Student: The target is a DUF930 domain-containing protein: MRKFLPAALSAFFLALQAFTPAFAIDANVMRQLNVLAPEERLEQRCDIEAMERIATEQKGMKPDKVIAYTFGDPEVGKNSIKASGAVFRSAGEWYKLKYKCQLKSDSLSIQSFDYRVGDKIPEEQWKKLYLYD

The starting nanobody, numbered sequentially like the target, is: EVQLVESGGGLVQPGGSLRLSCAASGFTIGGRYRIGWVRRAPGKGEELVARINTYTGSTYYADSVKGRFTISADISKNTAYLQMNSLRVEDTAVYYCARILLYTTSGGGFDIWGQGTLVTVSS

Backbone model:
Amino acid sequence: MRKFLPAALSAFFLALQAFTPAFAIDANVMRQLNVLAPEERLEQRCDIEAMERIATEQKGMKPDKVIAYTFGDPEVGKNSIKASGAVFRSAGEWYKLKYKCQLKSDSLSIQSFDYRVGDKIPEEQWKKLYLYD
Amino acid sequence: EVQLVESGGGLVQPGGSLRLSCAASGFTIGGRYRIGWVRRAPGKGEELVARINTYTGSTYYADSVKGRFTISADISKNTAYLQMNSLRVEDTAVYYCARILLYTTSGGGFDIWGQGTLVTVSS
């Protein structure tokens, strides 16, 4: 007699995905993105996803700024970006961030998004890193 | 106070040239910022004309201006430039210098705008 029901775990993951609301881009944000060059549009779309994911998945974090390039330029493809030198601000503190983001063919919808929150950035480094606004 | 101030606009004949300047204050343009030129023609929406990443030197140009316009930056003068050659009547617009920063909870896109400078191309 089997003690575990793997199908129950699969149903649980499906239920979690069904209860996770898709982050809708409001019309004002869409207007702001549409005036950018394609590279910055991709970058800011993926920064939005990073901000959403950190806010929902990282307890106690409320990001209010994301920068994709503080420690180096991201690697940019057609609809993909790998930001190994990103940062974000939460509650007045700056943190290192790495993310990988792939958009679907519409250049708007997220196909995949992975990230890792890194160390807090010491305040004495902020000026040199242009972390002041 | 963070500011961008444009200059160099004016009246020019078709085929002529102008150089626009965008002087920054309150921040250094060499600090991993992107500076763009956005124009608004009478009765038209906004068009990103050119953008420079001042750290890498990479550029973007709208198809309407490729080969005619050149964006550049002089870090020592904290100033970005738009060299406009072979000007056409349809280039008539108010030209704004703008900084692209980051996405925030207050929004993204361009976070600092200049006051604009008028370019009129007319015979």
């Amino acid at each position: 007699m089997r003690k575990f029901l793997p199908a129950a775990l699969s149903a649980f993951f499906l239920a979690l995905q069904a209860f996770t609301p898709a982050f809708a881009i409001d019309a004002n944000v869409m207007r702001q993105l549409n005036v950018l060059a394609p590279e910055e549009r991709l970058e800011q779309r993926c920064d939005i996803e990073a901000m959403e994911r950190i806010a929902t998945e990282q307890k106690g974090m409320k990001p209010d700024k994301v920068i994709a390039y503080t420690f180096g330029d991201p690697e940019v493809g057609k609809n993909s970006i790998k930001a190994s030198g990103a940062v974000f601000r939460s509650a007045g503190e700056w943190y290192k961030l790495k993310y990988k983001c792939q958009l679907k063919s519409d250049s708007l919808s997220i196909q995949s998004f992975d990230y890792r929150v890194g160390d807090k950035i010491p305040e004495e480094q902020w000026k040199k890193l242009y972390l002041y606004d | 106070e963070v500011q961008l101030v444009e200059s160099g606009g004016g009246l020019v004949q078709p085929g002529g040239s102008l150089r626009l300047s965008c002087a920054a204050s309150g921040f250094t343009i060499g600090g991993r910022y992107r500076i763009g030129w956005v124009r608004r023609a009478p009765g038209k929406g906004e068009e990103l004309v050119a953008r420079i990443n001042t750290y890498t030197g990479s550029t973007y140009y709208a198809d309407s201006v490729k080969g005619r316009f050149t964006i550049s930056a002089d870090i020592s003068k904290n100033t970005a430039y738009l060299q406009m050659n072979s000007l056409r009547v349809e280039d008539t617009a108010v030209y704004y210098c703008a900084r692209i920063l980051l996405y925030t909870t207050s929004g993204g896109g361009f976070d600092i705008w200049g006051q604009g400078t008028l370019v009129t191309v007319s015979s």

All structures and binding changes here are computational predictions, not observations.

Does substituting the binder's arginine 34 to tryptophan outperform the starting design?

Tutor: No, it is predicted to underperform badly. In CDR1, Arg34 forms salt bridges with the target's Glu40 and Glu43 and rests against its Tyr69. Tryptophan has no charge to offer those acids, and no reliable binding arrangement emerges.

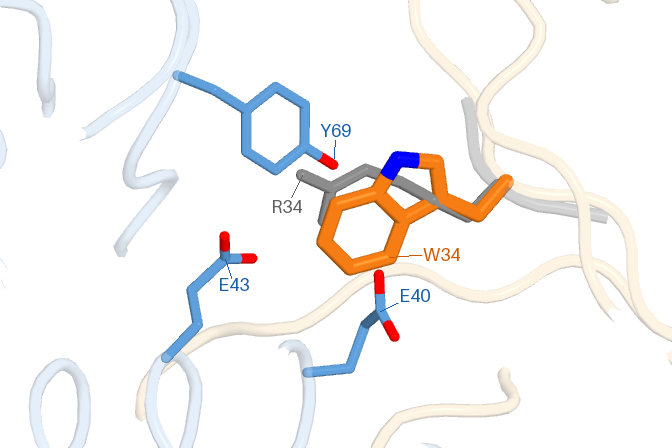
Arginine 34 to tryptophan overlaid on the earlier pose, with the old side chain gray, the new one orange, and target Glu40, Glu43 and Tyr69 blue. These views use one predicted model apiece and draw its polar contacts as dashes; a bond that most other predictions lack is treated as absent in the text.

Student: Gain, loss or no change from arginine 34 to tyrosine?

Tutor: A large predicted loss, again without a dependable pose. Tyrosine can hydrogen bond, but that apparently cannot replace a positive charge beside two glutamates.

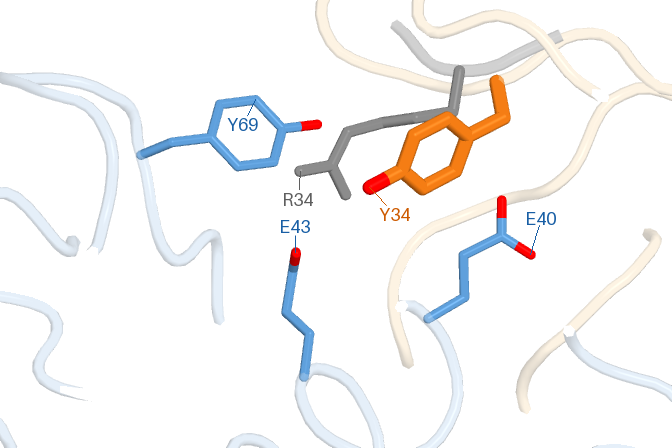
Arginine 34 to tyrosine, with target Glu40, Glu43 and Tyr69.

Student: Does phenylalanine 110 to glycine make a better binder?

Tutor: No, a poorer one in the model. This CDR3 ring lies against the target's Val35 and Leu36. Glycine gains a backbone hydrogen bond to target Gln32, which probably cannot repay the lost hydrophobic contact.

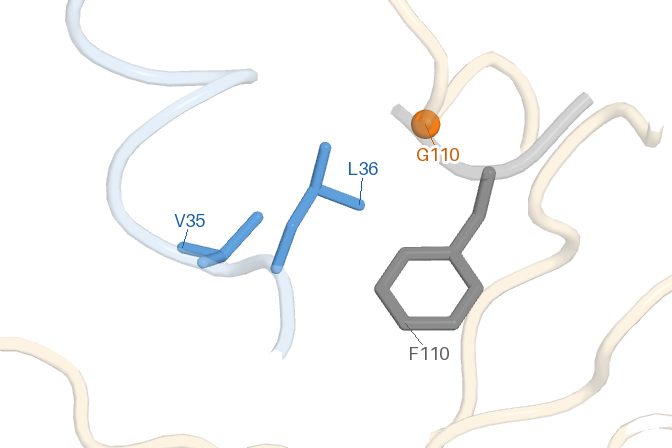
Phenylalanine 110 to glycine, with target Val35 and Leu36.

Student: Suppose the next step changes arginine 51 to aspartate. What happens?

Tutor: Binding is expected to weaken sharply. In CDR2, Arg51 pairs with the target's Glu39 and Glu40. Aspartate probably repels both, and the binder finds no convincing placement.

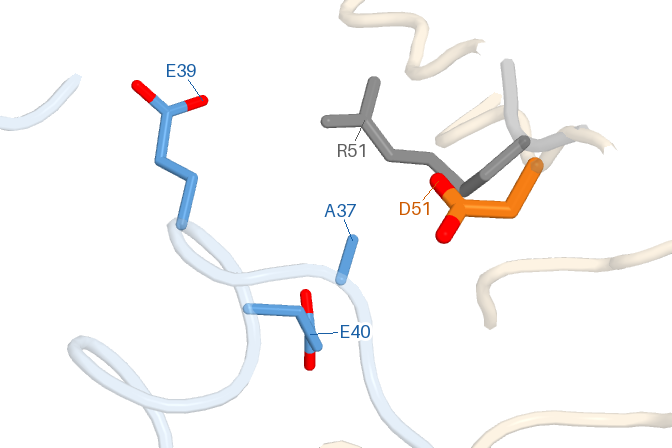
Arginine 51 to aspartate, with target Ala37, Glu39 and Glu40.

Student: What is the verdict on arginine 51 to tyrosine?

Tutor: Unfavorable; predicted binding falls steeply, and the pose is uncertain. Even a neutral replacement fails, suggesting that the salt bridges themselves matter.

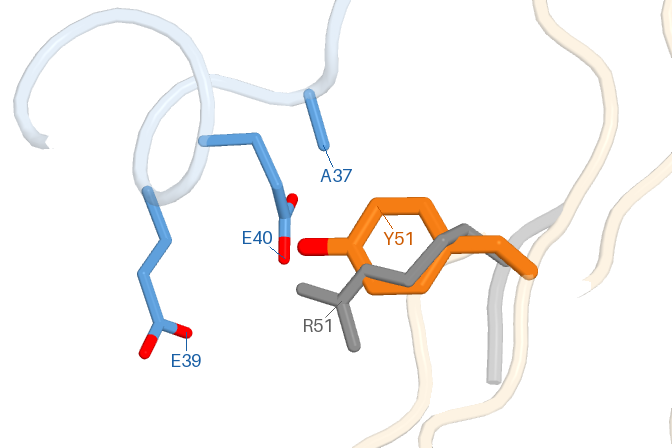
Arginine 51 to tyrosine overlaid on the earlier pose, with target Ala37, Glu39 and Glu40.

Student: Does tyrosine 55 to arginine outperform the starting design?

Tutor: Yes, by a wide predicted margin. Tyr55, in CDR2, has no consistent partner, whereas arginine forms a salt bridge with target Asp73. That charge pair plausibly drives the gain, although the binder also shifts, its Tyr103 leaving the target's Ile48 and Met51 for Lys65 and Ile67. This variant becomes the parent sequence for further steps.

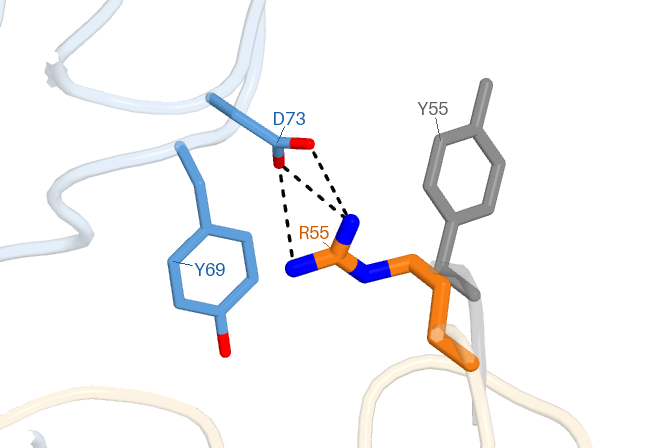
Tyrosine 55 to arginine, with target Tyr69 and Asp73.

Student: Gain, loss or no change from glycine 109 to leucine?

Tutor: A large computed loss. The backbone of Gly109, in CDR3, hydrogen bonds to target Gln44. Leucine touches the target's Leu36 and Gln44 but bonds to Gln32 instead, and binder Arg51 loses its bridge to target Glu39. The added bulk may unseat the loop.

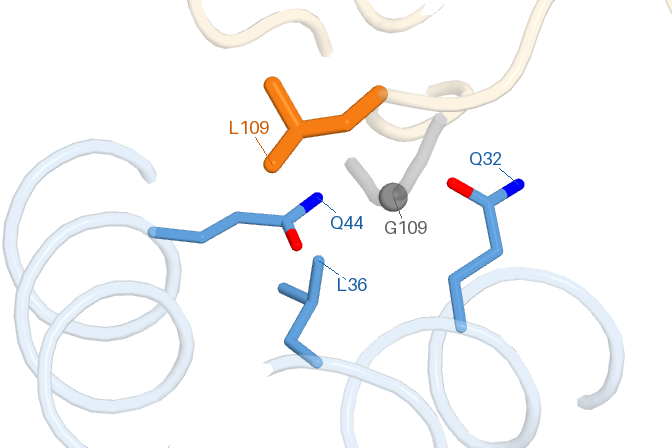
Glycine 109 to leucine, with target Gln32, Leu36 and Gln44.

Student: Is the leucine 101 to asparagine version better than the parent sequence?

Tutor: No, they are predicted to be on par. Leu101, in CDR3, only grazes the target's Gln44 and Tyr69. Asparagine adds a backbone hydrogen bond to that glutamine, but the pose moves, and contacts gained and lost seem to cancel. Leucine stays.

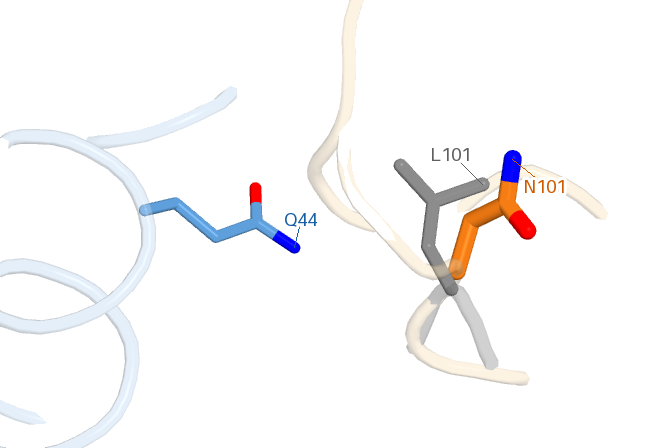
Leucine 101 to asparagine, with target Gln44.

Student: Suppose threonine 104 to serine is introduced. What happens to binding?

Tutor: Little change is expected. Thr104, in CDR3, touches the target's Gln44 and hydrogen bonds with its Asp47 and the Val66 backbone. Serine bonds to the backbone of target Asp64 instead, so either small hydroxyl residue seems to find a partner. The parent sequence keeps threonine.

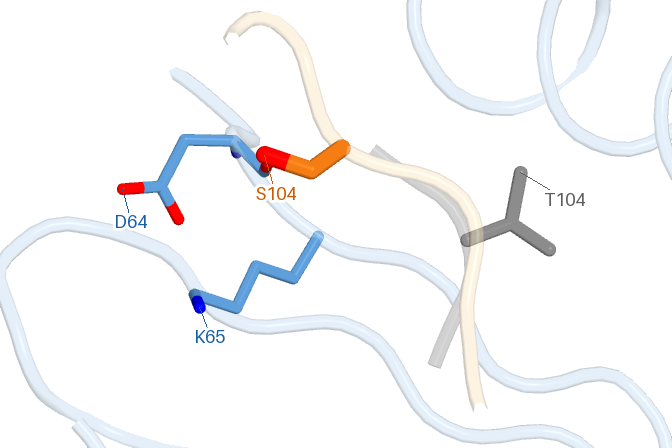
Threonine 104 to serine, the old binder overlaid on the new pose, with target Asp64 and Lys65.

Student: What verdict does glycine 108 to threonine get?

Tutor: Unfavorable; modelled binding goes down. Gly108, in CDR3, hardly meets the target. Threonine adds a backbone hydrogen bond to the target's Gln32 and contacts with its Gln44 and Ile48, so the contacts do not explain the loss. Perhaps the loop needs glycine's flexibility.

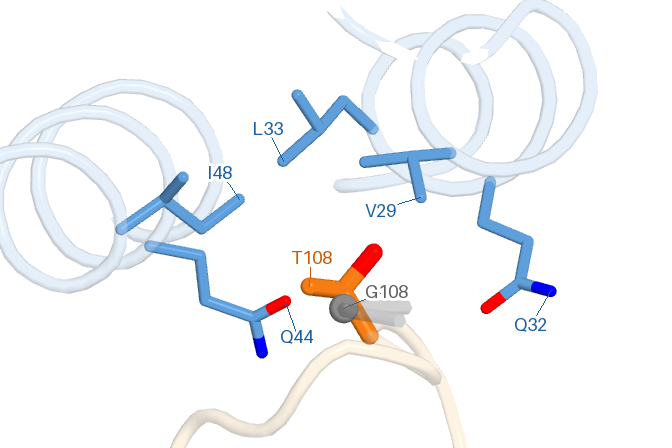
Glycine 108 to threonine, with target Gln32, Gln44 and Ile48.

Student: Does arginine 32 to phenylalanine outperform the parent sequence?

Tutor: No, it is predicted to underperform. Arg32, in CDR1, lies against the target's Tyr69 and Tyr130 and hydrogen bonds to its Thr70 backbone. Phenylalanine touches all three plus target Leu129, but trades that bond for one from its own backbone to Tyr69. The binder shifts and its Leu102 loses a hydrogen bond, which may outweigh the extra packing.

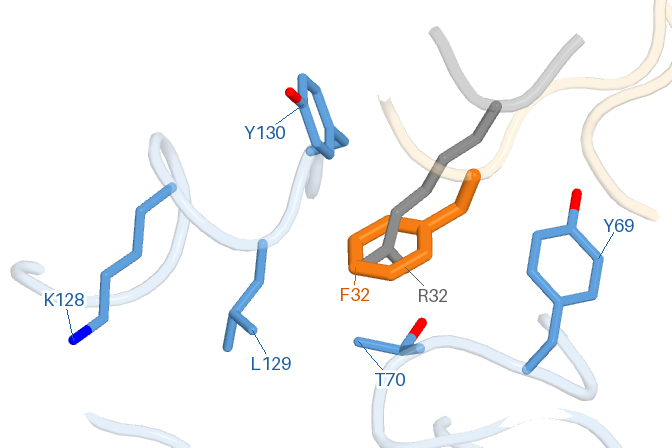
Arginine 32 to phenylalanine, with target Tyr69, Thr70, Leu129 and Tyr130.

Student: Gain, loss or no change from leucine 101 to aspartate?

Tutor: A predicted gain, so Asp101 joins Arg55 in the parent sequence. Like leucine, aspartate only brushes target Gln44, and no new contact accounts for the result. Since the similarly shaped asparagine changes little, the negative charge may be what helps.

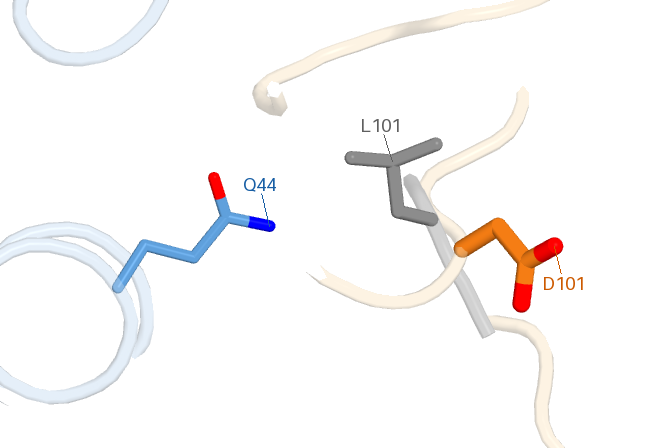
Leucine 101 to aspartate, with target Gln44.

Student: On this parent sequence, does glycine 109 to leucine make a better binder?

Tutor: No, a far poorer one by prediction. The backbone hydrogen bond again switches from target Gln44 to Gln32, and the pose moves. Even a new salt bridge between binder Asp101 and target Lys65 does not rescue it.

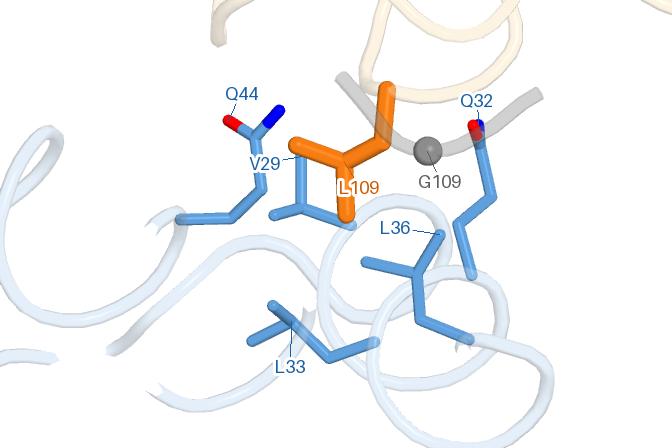
Glycine 109 to leucine, with target Gln32, Leu33 and Gln44.

Student: Suppose the substitution is serine 106 to tyrosine. What follows?

Tutor: Binding is expected to improve. Ser106, in CDR3, makes no lasting contact. Tyrosine settles against the target's Met51 and Glu52 and hydrogen bonds to the backbones of its Met51 and Pro63. The ring probably carries the hydroxyl to partners that serine cannot reach. Tyr106 is carried forward.

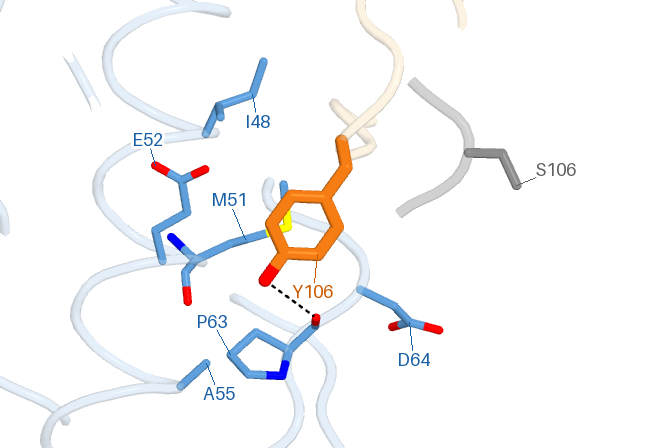
Serine 106 to tyrosine, the old binder overlaid on the new pose, with target Met51, Glu52 and Pro63.

Student: What is the verdict on glycine 109 to phenylalanine?

Tutor: Strongly unfavorable; computed binding drops. The ring contacts the target's Val29, Gln32, Leu33, Leu36 and Gln44, but the backbone bond to Gln44 disappears, and binder Arg34 loses its bridge to target Glu43. As with leucine, bulk here seems to disturb more valuable interactions.

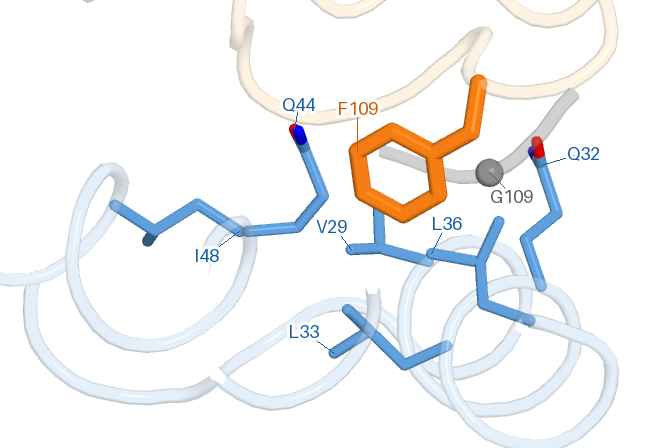
Glycine 109 to phenylalanine, with target Val29, Gln32, Leu33, Leu36 and Gln44.

Student: Which design is best overall?

Tutor: The one combining tyrosine 55 to arginine, leucine 101 to aspartate and serine 106 to tyrosine. It has a confidently modelled interface and is predicted to bind far better than the starting design: EVQLVESGGGLVQPGGSLRLSCAASGFTIGGRYRIGWVRRAPGKGEELVARINTRTGSTYYADSVKGRFTISADISKNTAYLQMNSLRVEDTAVYYCARIDLYTTYGGGFDIWGQGTLVTVSS

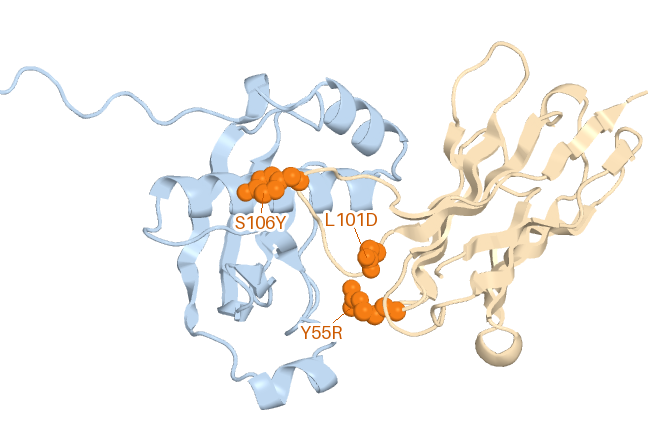
The final complex, with the target pale blue, the binder pale orange and the substituted side chains as orange spheres.

Student: What does this target want from a binder?

Tutor: The predictions favor positive charges facing its acids: binder Arg34 at target Glu40 and Glu43, Arg51 at target Glu39 and Glu40, and Arg55 at target Asp73. Arginine also fares better than phenylalanine at binder position 32.

In CDR3, they favor a hydrophobic Phe110 against target Val35 and Leu36, a long, hydrogen-bonding Tyr106 near target Met51, a small hydroxyl residue at 104 and, for less clear reasons, aspartate at 101.

They disfavor removing the charge at binder positions 34 or 51, stripping the ring from 110, and enlarging Gly108 or especially Gly109, even when the larger residue touches more of the target.